The starting design is an antibody Fv set against a helix-and-strand surface of a bacterial CopY family transcriptional regulator.

Target: MSKSAKFEGYGKLLGSLEQDIMELLWNKGEASGREVHANIASSRQVALTTVLTVLERLAKKGLVRKTKGESVFLFRPGYTRDEFARAVSQDVFKGIMDISSSGICASFVDALADADPDELERLSALIDSKKRELQEKEGK

Starting design: VH: QVQLQESGPGLVKPSQTLSLTCSFSGFSLTDDGVAVGWIRQPSGKGLEWLAHILAYILPYYNPSLKSRLTISKDTSKNQVSLKITSVTAADTAVYFCARINASTFYILSWGQGTLVTVSS VL: DIQMTQSTSSLSASVGDRVTITCRASQSISSNLNWYQQKPGKAVKLLIYWADDLASGVPSRFSGSGSGTDYTLTISSLQQEDFATYFCQQDYEQTLTFGQGTKLEIK

Predicted complex (target, then binder):
Amino acid sequence: MSKSAKFEGYGKLLGSLEQDIMELLWNKGEASGREVHANIASSRQVALTTVLTVLERLAKKGLVRKTKGESVFLFRPGYTRDEFARAVSQDVFKGIMDISSSGICASFVDALADADPDELERLSALIDSKKRELQEKEGK
Amino acid sequence: QVQLQESGPGLVKPSQTLSLTCSFSGFSLTDDGVAVGWIRQPSGKGLEWLAHILAYILPYYNPSLKSRLTISKDTSKNQVSLKITSVTAADTAVYFCARINASTFYILSWGQGTLVTVSS
Amino acid sequence: DIQMTQSTSSLSASVGDRVTITCRASQSISSNLNWYQQKPGKAVKLLIYWADDLASGVPSRFSGSGSGTDYTLTISSLQQEDFATYFCQQDYEQTLTFGQGTKLEIK
Repeated sequence: MSKSAKFEGYGKLLGSLEQDIMELLWNKGEASGREVHANIASSRQVALTTVLTVLERLAKKGLVRKTKGESVFLFRPGYTRDEFARAVSQDVFKGIMDISSSGICASFVDALADADPDELERLSALIDSKKRELQEKEGK
Repeated sequence: QVQLQESGPGLVKPSQTLSLTCSFSGFSLTDDGVAVGWIRQPSGKGLEWLAHILAYILPYYNPSLKSRLTISKDTSKNQVSLKITSVTAADTAVYFCARINASTFYILSWGQGTLVTVSS
Repeated sequence: DIQMTQSTSSLSASVGDRVTITCRASQSISSNLNWYQQKPGKAVKLLIYWADDLASGVPSRFSGSGSGTDYTLTISSLQQEDFATYFCQQDYEQTLTFGQGTKLEIK
């Protein structure tokens, strides 16, 4: 039995520490590695060197920008929280759609309706907006 | 031995879409810290960054041109492509492919460039 | 959008001279400033990154300095092969912008 899908690009979700670091950076905007560690260490046992290693890994993946400050390097998100969420959601959904039948969209809508019926109205509005956008690109 | 080779149409008519392809060797887009992108130089003018793309995340676009640009990749072929829609004479330039540091965005290596002329 | 200005478009100098090329950003870029060398018929070459870090294989006669909005590239003793056009470039934000270039010519 093989895995159901191979996700390229944003298919792999962040690990727990990576997630905590990205949330911190989205909230602070910009921080040194020591500032990131100080904030993370208040709720998680982790060494400074571990935090720095994860920051460097996120930077090499392009999820975090690394810039030179006066005496230390500074880190900030390469993308807003919304941009990241959108890219991850699109990559995951595309992978599922490539493997699955047309029934996955119906299952998603059913699950959403069960969890929050008011979100159906919001989803409908988003679909209409996207259809209009696509028609404008094709309509000369 | 890093090499980047641009390929393009040479001549494009106004209002059409300009398509460029960069074929590269000596590295992969999936290597750590790598992005590939495009810079252009109009005749007698300075350099203008257009876009660059990474293996696993969204591309970056020059915001003044973003509505006309699409950058794409084929990682298995070591190729990155750029499309520019609705071209005018202002798009006449030498177009360079570039290897870019993924986190700091300084440009590590440049191709030799290919001239594209937009003319009736 | 951060604009980069190289106020001198061309500069004449002799072999052995000390040459300084300046670059100004429209706002602080916190030393996120790179320098490139362009010669006709050759690939553009990275000289300096992060304002003052020398790229691999670049001769030590090249150096960079500056902070905030004002940056310089210095060639301590000009060589024949150094006649070229020099560009600064910022990468502080998500965009990359270049100065107009300074052409260094033999006197």

Antibody residues are marked HC (heavy chain) or LC (light chain) and numbered sequentially along each chain; unmarked residues belong to the target. CDR-H2 rests on a largely hydrophobic patch around Leu63, Tyr79 and Ala87. CDR-H3 lies along the strand carrying Arg65 and Lys66, while the LC loops gather around Arg65, Lys68 and Arg76. All structures and outcomes here are computed predictions, not measurements. Each variant is built on and compared with the incumbent, the best design so far.

## Variant 1: HC 57 and LC 32

Alanine goes in place of HC Ile57, which touches Tyr10, Gly62, Leu63 and Tyr79, and glutamate in place of LC Asn32, which meets Thr67 and hydrogen-bonds to the Lys68 backbone. Predicted affinity decreases sharply. No reliable pose emerges; lost hydrophobic contact is a plausible cause, but neither substitution is isolated.

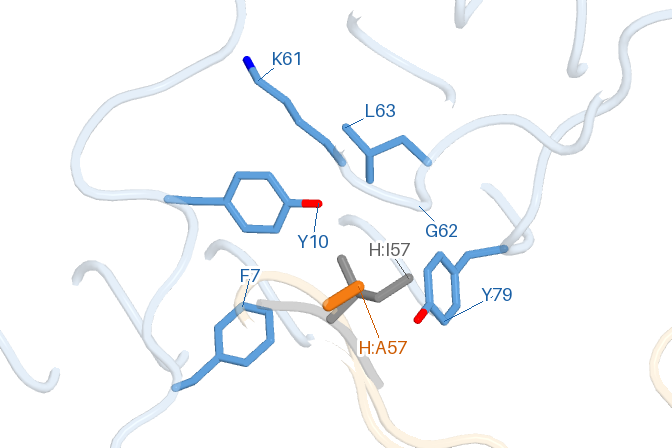
Alanine (orange) in place of HC Ile57 (gray), with target Tyr10, Gly62, Leu63 and Tyr79 (blue). Dashes in these pictures mark polar contacts in a single prediction; the text follows the consensus of the predictions, so the two can differ.

## Variant 2: HC 103 and LC 32

This variant puts asparagine in place of HC Ser103 and leucine in place of LC Asn32, the neighbor of Thr67 and Lys68. The serine touches Ala59 and bonds through its backbone to Arg65 and Lys66. The result is a large predicted loss. The model cannot place the complex with confidence, so the cause stays open.

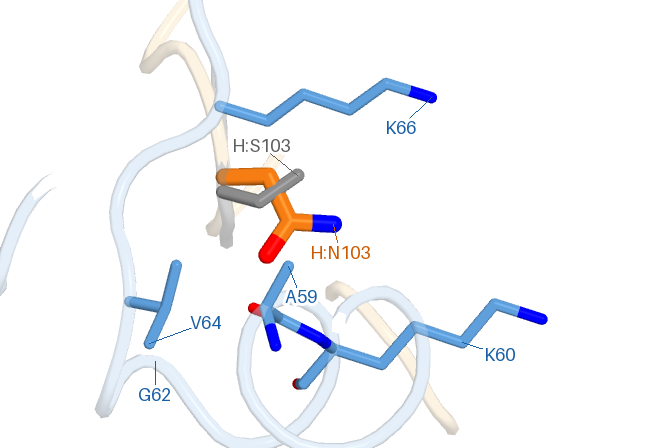
Asparagine in place of HC Ser103, overlaid on the earlier pose near Ala59 and Lys66.

## Variant 3: HC 33 and HC 60

Glutamine comes in place of HC Gly33, which grazes Lys60, and threonine in place of HC Tyr60, which bonds to the Gly78 backbone and leans on Tyr79. The pair is computed to be strongly unfavorable. There is no dependable pose, though threonine may be too short to reach Gly78.

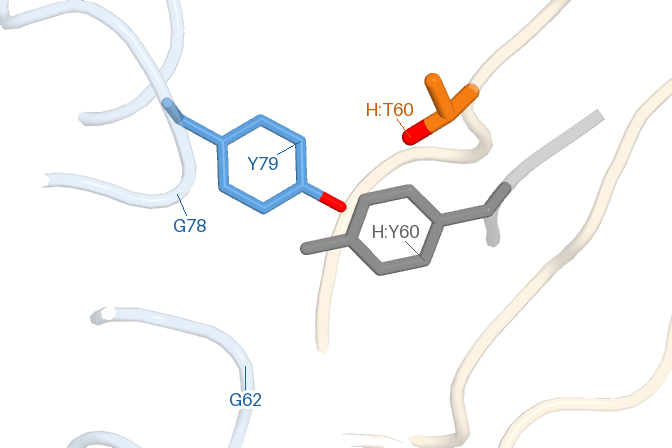
Threonine in place of HC Tyr60, near Gly78 and Tyr79.

## Variant 4: LC 31

Asparagine stands in place of LC Ser31, which only brushes Lys68. Predicted affinity is essentially unchanged, and the incumbent stays. The asparagine makes equally little contact, so it apparently adds nothing.

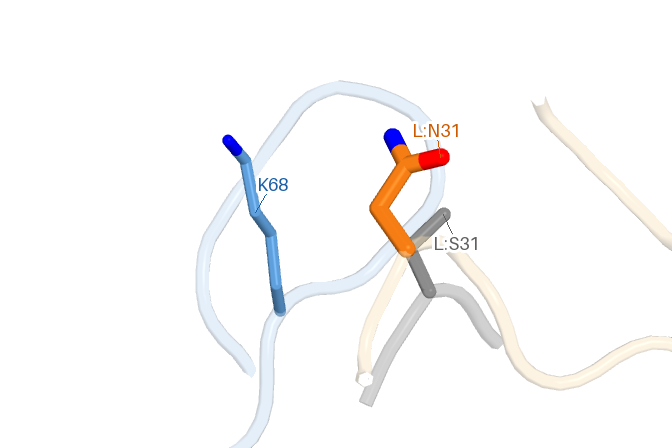
Asparagine in place of LC Ser31, beside Lys68.

## Variant 5: LC 50

Tyrosine goes in place of LC Trp50, which lies against Lys68 and Phe73. The substitution is computed to be neutral and is not kept. Both contacts persist, and LC Ser30 gains a hydrogen bond to Glu70. Either aromatic ring seems adequate.

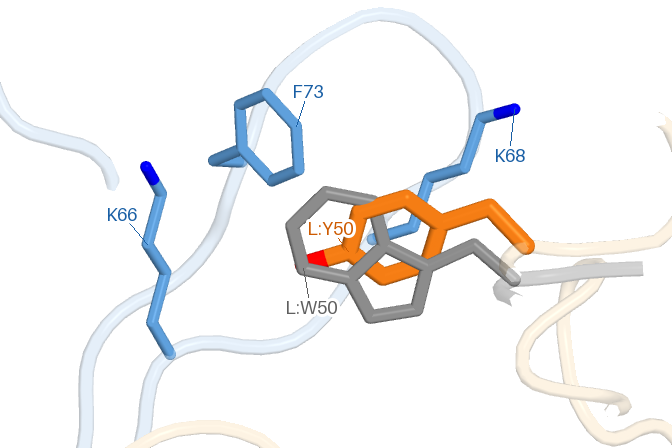
Tyrosine in place of LC Trp50, with Lys68 and Phe73.

## Variant 6: HC 104

Here arginine sits in place of HC Thr104, which scarcely contacts Arg65 and Lys66. This variant is predicted to bind worse. Its pose is uncertain, but a long cation beside two basic residues could bring both crowding and repulsion.

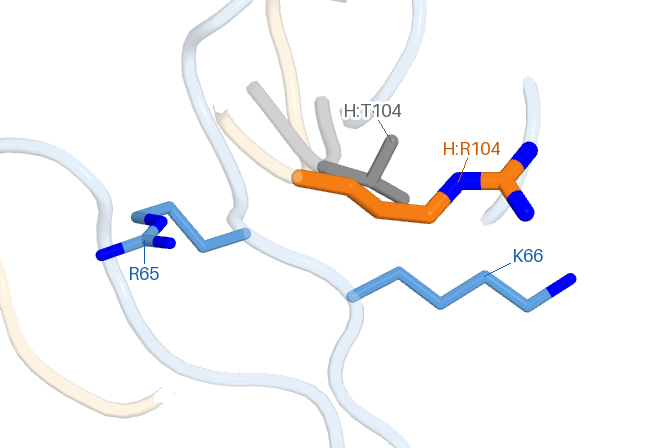
Arginine in place of HC Thr104, near Arg65 and Lys66.

## Variant 7: HC 60

Arginine is tried in place of HC Tyr60, the partner of Gly78 and Tyr79. Predicted affinity increases, making this the incumbent. Arginine keeps the hydrogen bond and the Tyr79 contact while settling against Gly78. HC Leu58 also gains Glu83, and HC Ile57 loses Gly62. A long, flexible donor may suit the backbone carbonyl better than a rigid phenol does.

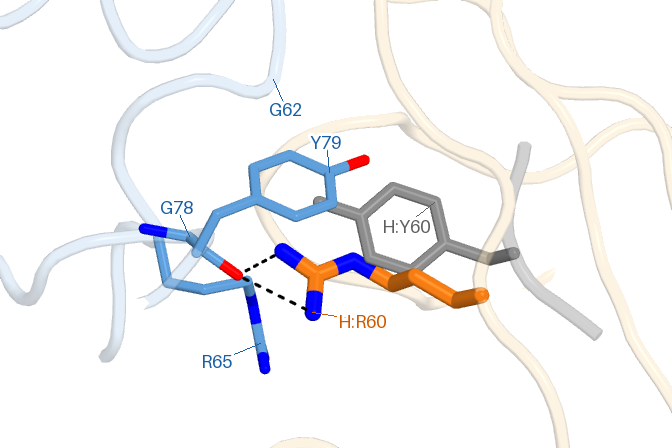
Arginine in place of HC Tyr60, with Gly78 and Tyr79.

## Variant 8: HC 56 and HC 59

Histidine in place of HC Tyr56 accompanies leucine in place of HC Pro59; the old residues just skim Tyr10 and Tyr79, respectively. No appreciable change is predicted, and neither is kept. The HC Leu59 backbone bonds to Tyr79, while HC Ile57 trades Leu63, Tyr79 and Phe84 for Ala87. These effects may cancel.

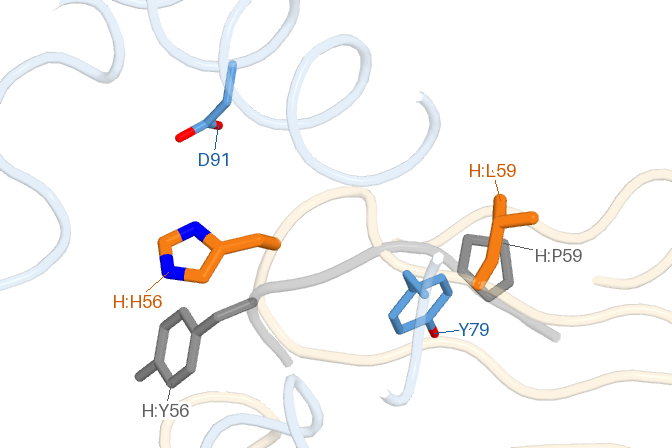
Histidine and leucine in place of HC Tyr56 and HC Pro59, near target Tyr79 and Asp91.

## Variant 9: LC 32 and LC 92

Glycine goes in place of LC Asn32, which contacts Thr67 and Lys68, and arginine in place of LC Tyr92, whose backbone bonds to Arg76. Predicted affinity holds level, so the incumbent remains. Glycine makes no lasting contact. Arginine keeps the backbone bond and forms a salt bridge with Glu30, but sits near positive Arg76. Elsewhere, LC Asp53 pairs with Lys68 and two hydrogen bonds to Arg65 disappear, suggesting an even trade.

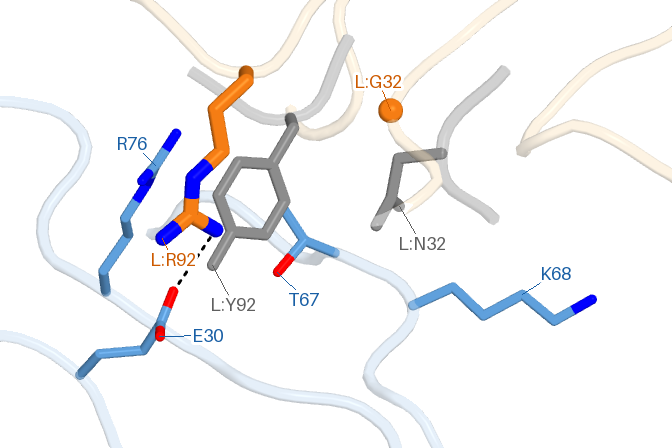
Arginine and glycine in place of LC Tyr92 and LC Asn32, with Glu30, Thr67, Lys68 and Arg76.

## Variant 10: HC 104

Tryptophan is set in place of HC Thr104, at the edge of Arg65 and Lys66. It is expected to reduce affinity greatly. No trustworthy pose results; the bulky ring probably cannot fit where CDR-H3 meets the strand.

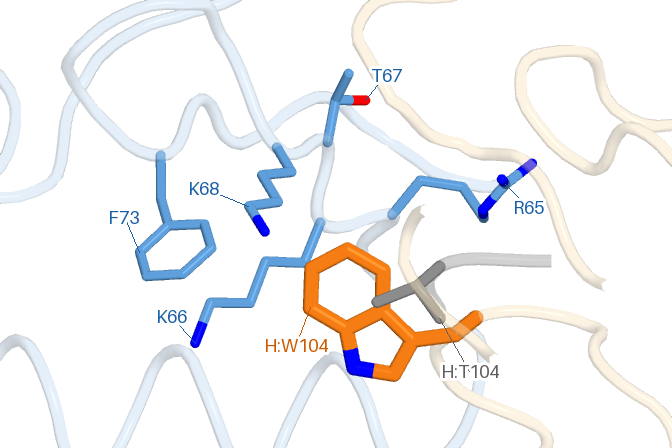
Tryptophan in place of HC Thr104, near Arg65, Lys66 and Phe73.

## Variant 11: HC 104

Asparagine comes in place of the same lightly engaged HC Thr104. The computed effect is negligible, and threonine stays. Asparagine likewise only grazes Arg65 and Lys66, though a few contacts appear elsewhere. Taken together, the substitutions here suggest a size limit.

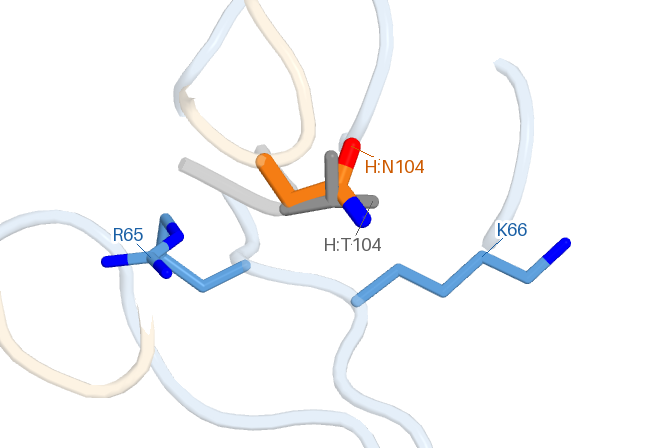
Asparagine in place of HC Thr104, beside Arg65 and Lys66.

## Variant 12: HC 57

Phenylalanine goes in place of HC Ile57, now nestled among Tyr10, Leu63, Tyr79 and Phe84. A predicted gain makes this the incumbent. The ring gives up Tyr10, retains the others and reaches Leu13 and Ala87, probably filling the hydrophobic patch more completely.

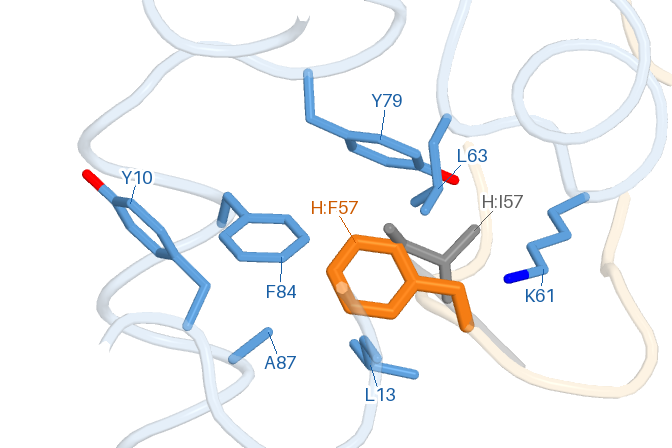
Phenylalanine in place of HC Ile57, among Leu13, Leu63, Tyr79, Phe84 and Ala87.

## Variant 13: HC 103

Aspartate stands in place of HC Ser103, which engages Ala59, Arg65 and Lys66. Predicted affinity decreases. Those contacts survive, but the carboxylate lies close to Glu56, so repulsion is the likely cost despite the basic residues nearby.

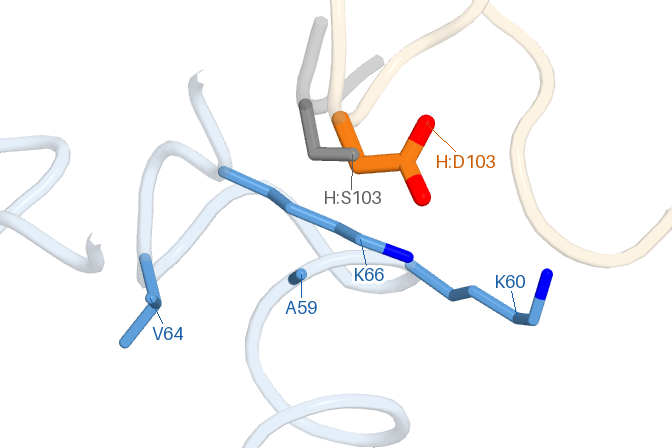
Aspartate in place of HC Ser103, near Ala59 and Lys66.

## Variant 14: HC 33 and HC 58

This variant has aspartate in place of HC Gly33, now bonded backbone to backbone with Lys60, and proline in place of HC Leu58, which touches Tyr79, Glu83 and Ala87. It is predicted to bind about equally well and is set aside. Aspartate adds packing against Lys60, proline loses Glu83, and HC Phe57 exchanges Ala87 for Lys61. The backbone bonds at both positions persist, which may explain the tolerance.

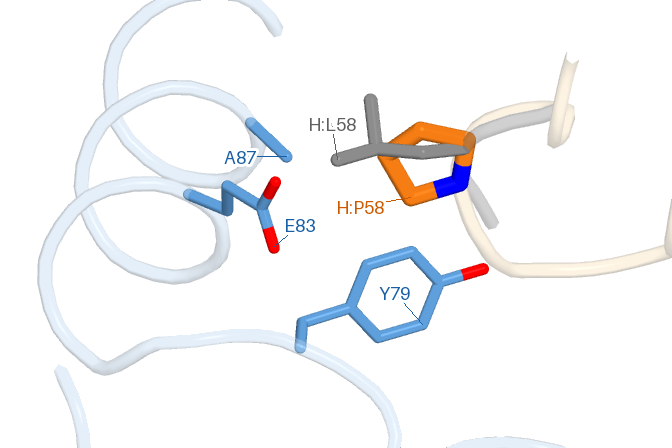
Proline in place of HC Leu58, with Tyr79, Glu83 and Ala87.

## Variant 15: LC 31 and LC 94

Tyrosine goes in place of LC Ser31, which hardly reaches Lys68, and asparagine in place of LC Gln94, which bonds to Arg65 and the Pro77 backbone. The pair is computed to be favorable and is carried forward. Tyrosine lies against Lys68 and Glu70, while asparagine keeps only the Arg65 bond. LC Ser30 gains a bond to the Lys68 backbone, and HC Arg60 loses its packing against Gly78. The added aromatic surface may be responsible, but neither substitution is tested alone.

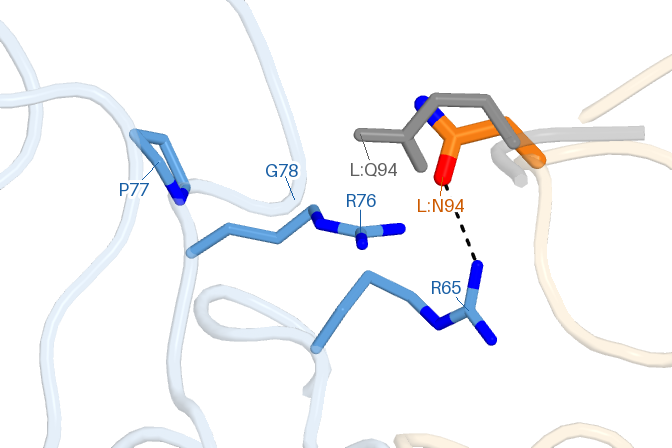
Asparagine in place of LC Gln94, near Arg65 and Pro77.

## Variant 16: HC 57 and HC 60

Tryptophan in place of HC Phe57, in the hydrophobic patch, joins methionine in place of HC Arg60, the donor to Gly78. Together they are expected to reduce affinity. Tryptophan bonds to the Lys61 backbone but loses Leu13 and Ala87; methionine touches Gly78 and Tyr79 without a hydrogen bond. Either change could account for the loss.

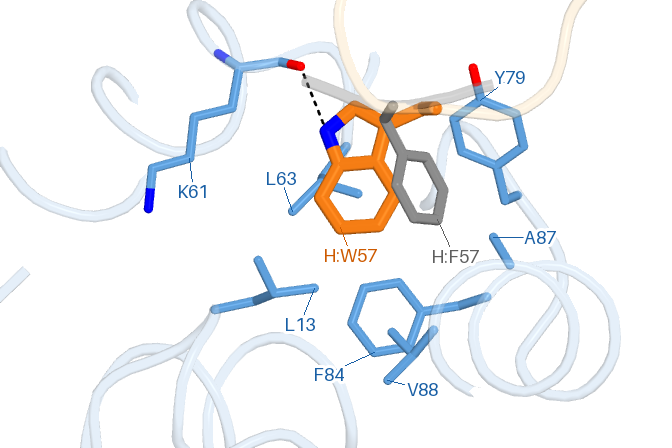
Tryptophan in place of HC Phe57, among Lys61, Leu63, Tyr79 and Phe84.

## Variant 17: HC 105

Tyrosine sits in place of HC Phe105, which rests against Arg65. Predicted affinity barely moves, and the incumbent stands. The ring keeps its contact, and the hydroxyl apparently finds no partner.

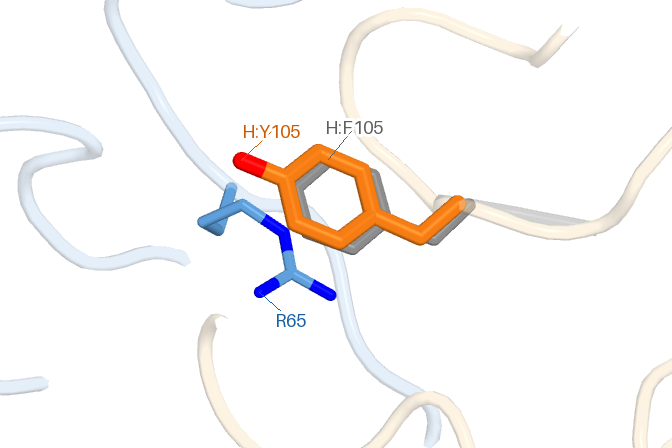
Tyrosine in place of HC Phe105, beside Arg65.

## What the predictions favor

The best design is variant 15, predicted to bind far better than the start. It carries HC Phe57, HC Arg60, LC Tyr31 and LC Asn94.

Final design: VH: QVQLQESGPGLVKPSQTLSLTCSFSGFSLTDDGVAVGWIRQPSGKGLEWLAHILAYFLPRYNPSLKSRLTISKDTSKNQVSLKITSVTAADTAVYFCARINASTFYILSWGQGTLVTVSS VL: DIQMTQSTSSLSASVGDRVTITCRASQSISYNLNWYQQKPGKAVKLLIYWADDLASGVPSRFSGSGSGTDYTLTISSLQQEDFATYFCQQDYENTLTFGQGTKLEIK

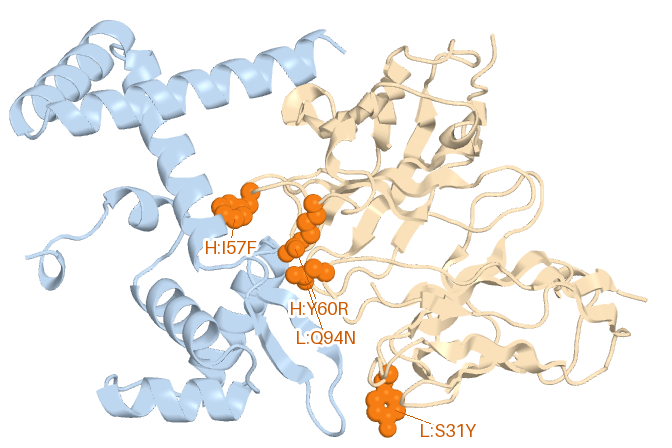
The final complex, with the target pale blue, the antibody pale orange and the substituted side chains as orange spheres.

The predictions favor phenylalanine at HC 57, spanning Leu13, Leu63, Tyr79, Phe84 and Ala87, and arginine at HC 60, donating to the Gly78 backbone. Each is supported by a single substitution. Along the strand, they favor compact, uncharged residues at HC 103 and HC 104. Aromatic rings at HC 105 and LC 50 cover Arg65 and Lys68, and tyrosine serves about as well at either. Tyrosine at LC 31 and asparagine at LC 94 are favored as a pair.

The models argue against bulk at HC 104 and negative charge at HC 103. Shrinking HC 57, enlarging it to tryptophan, or putting threonine or methionine at HC 60 also accompanies predicted losses, although that evidence comes only from paired substitutions.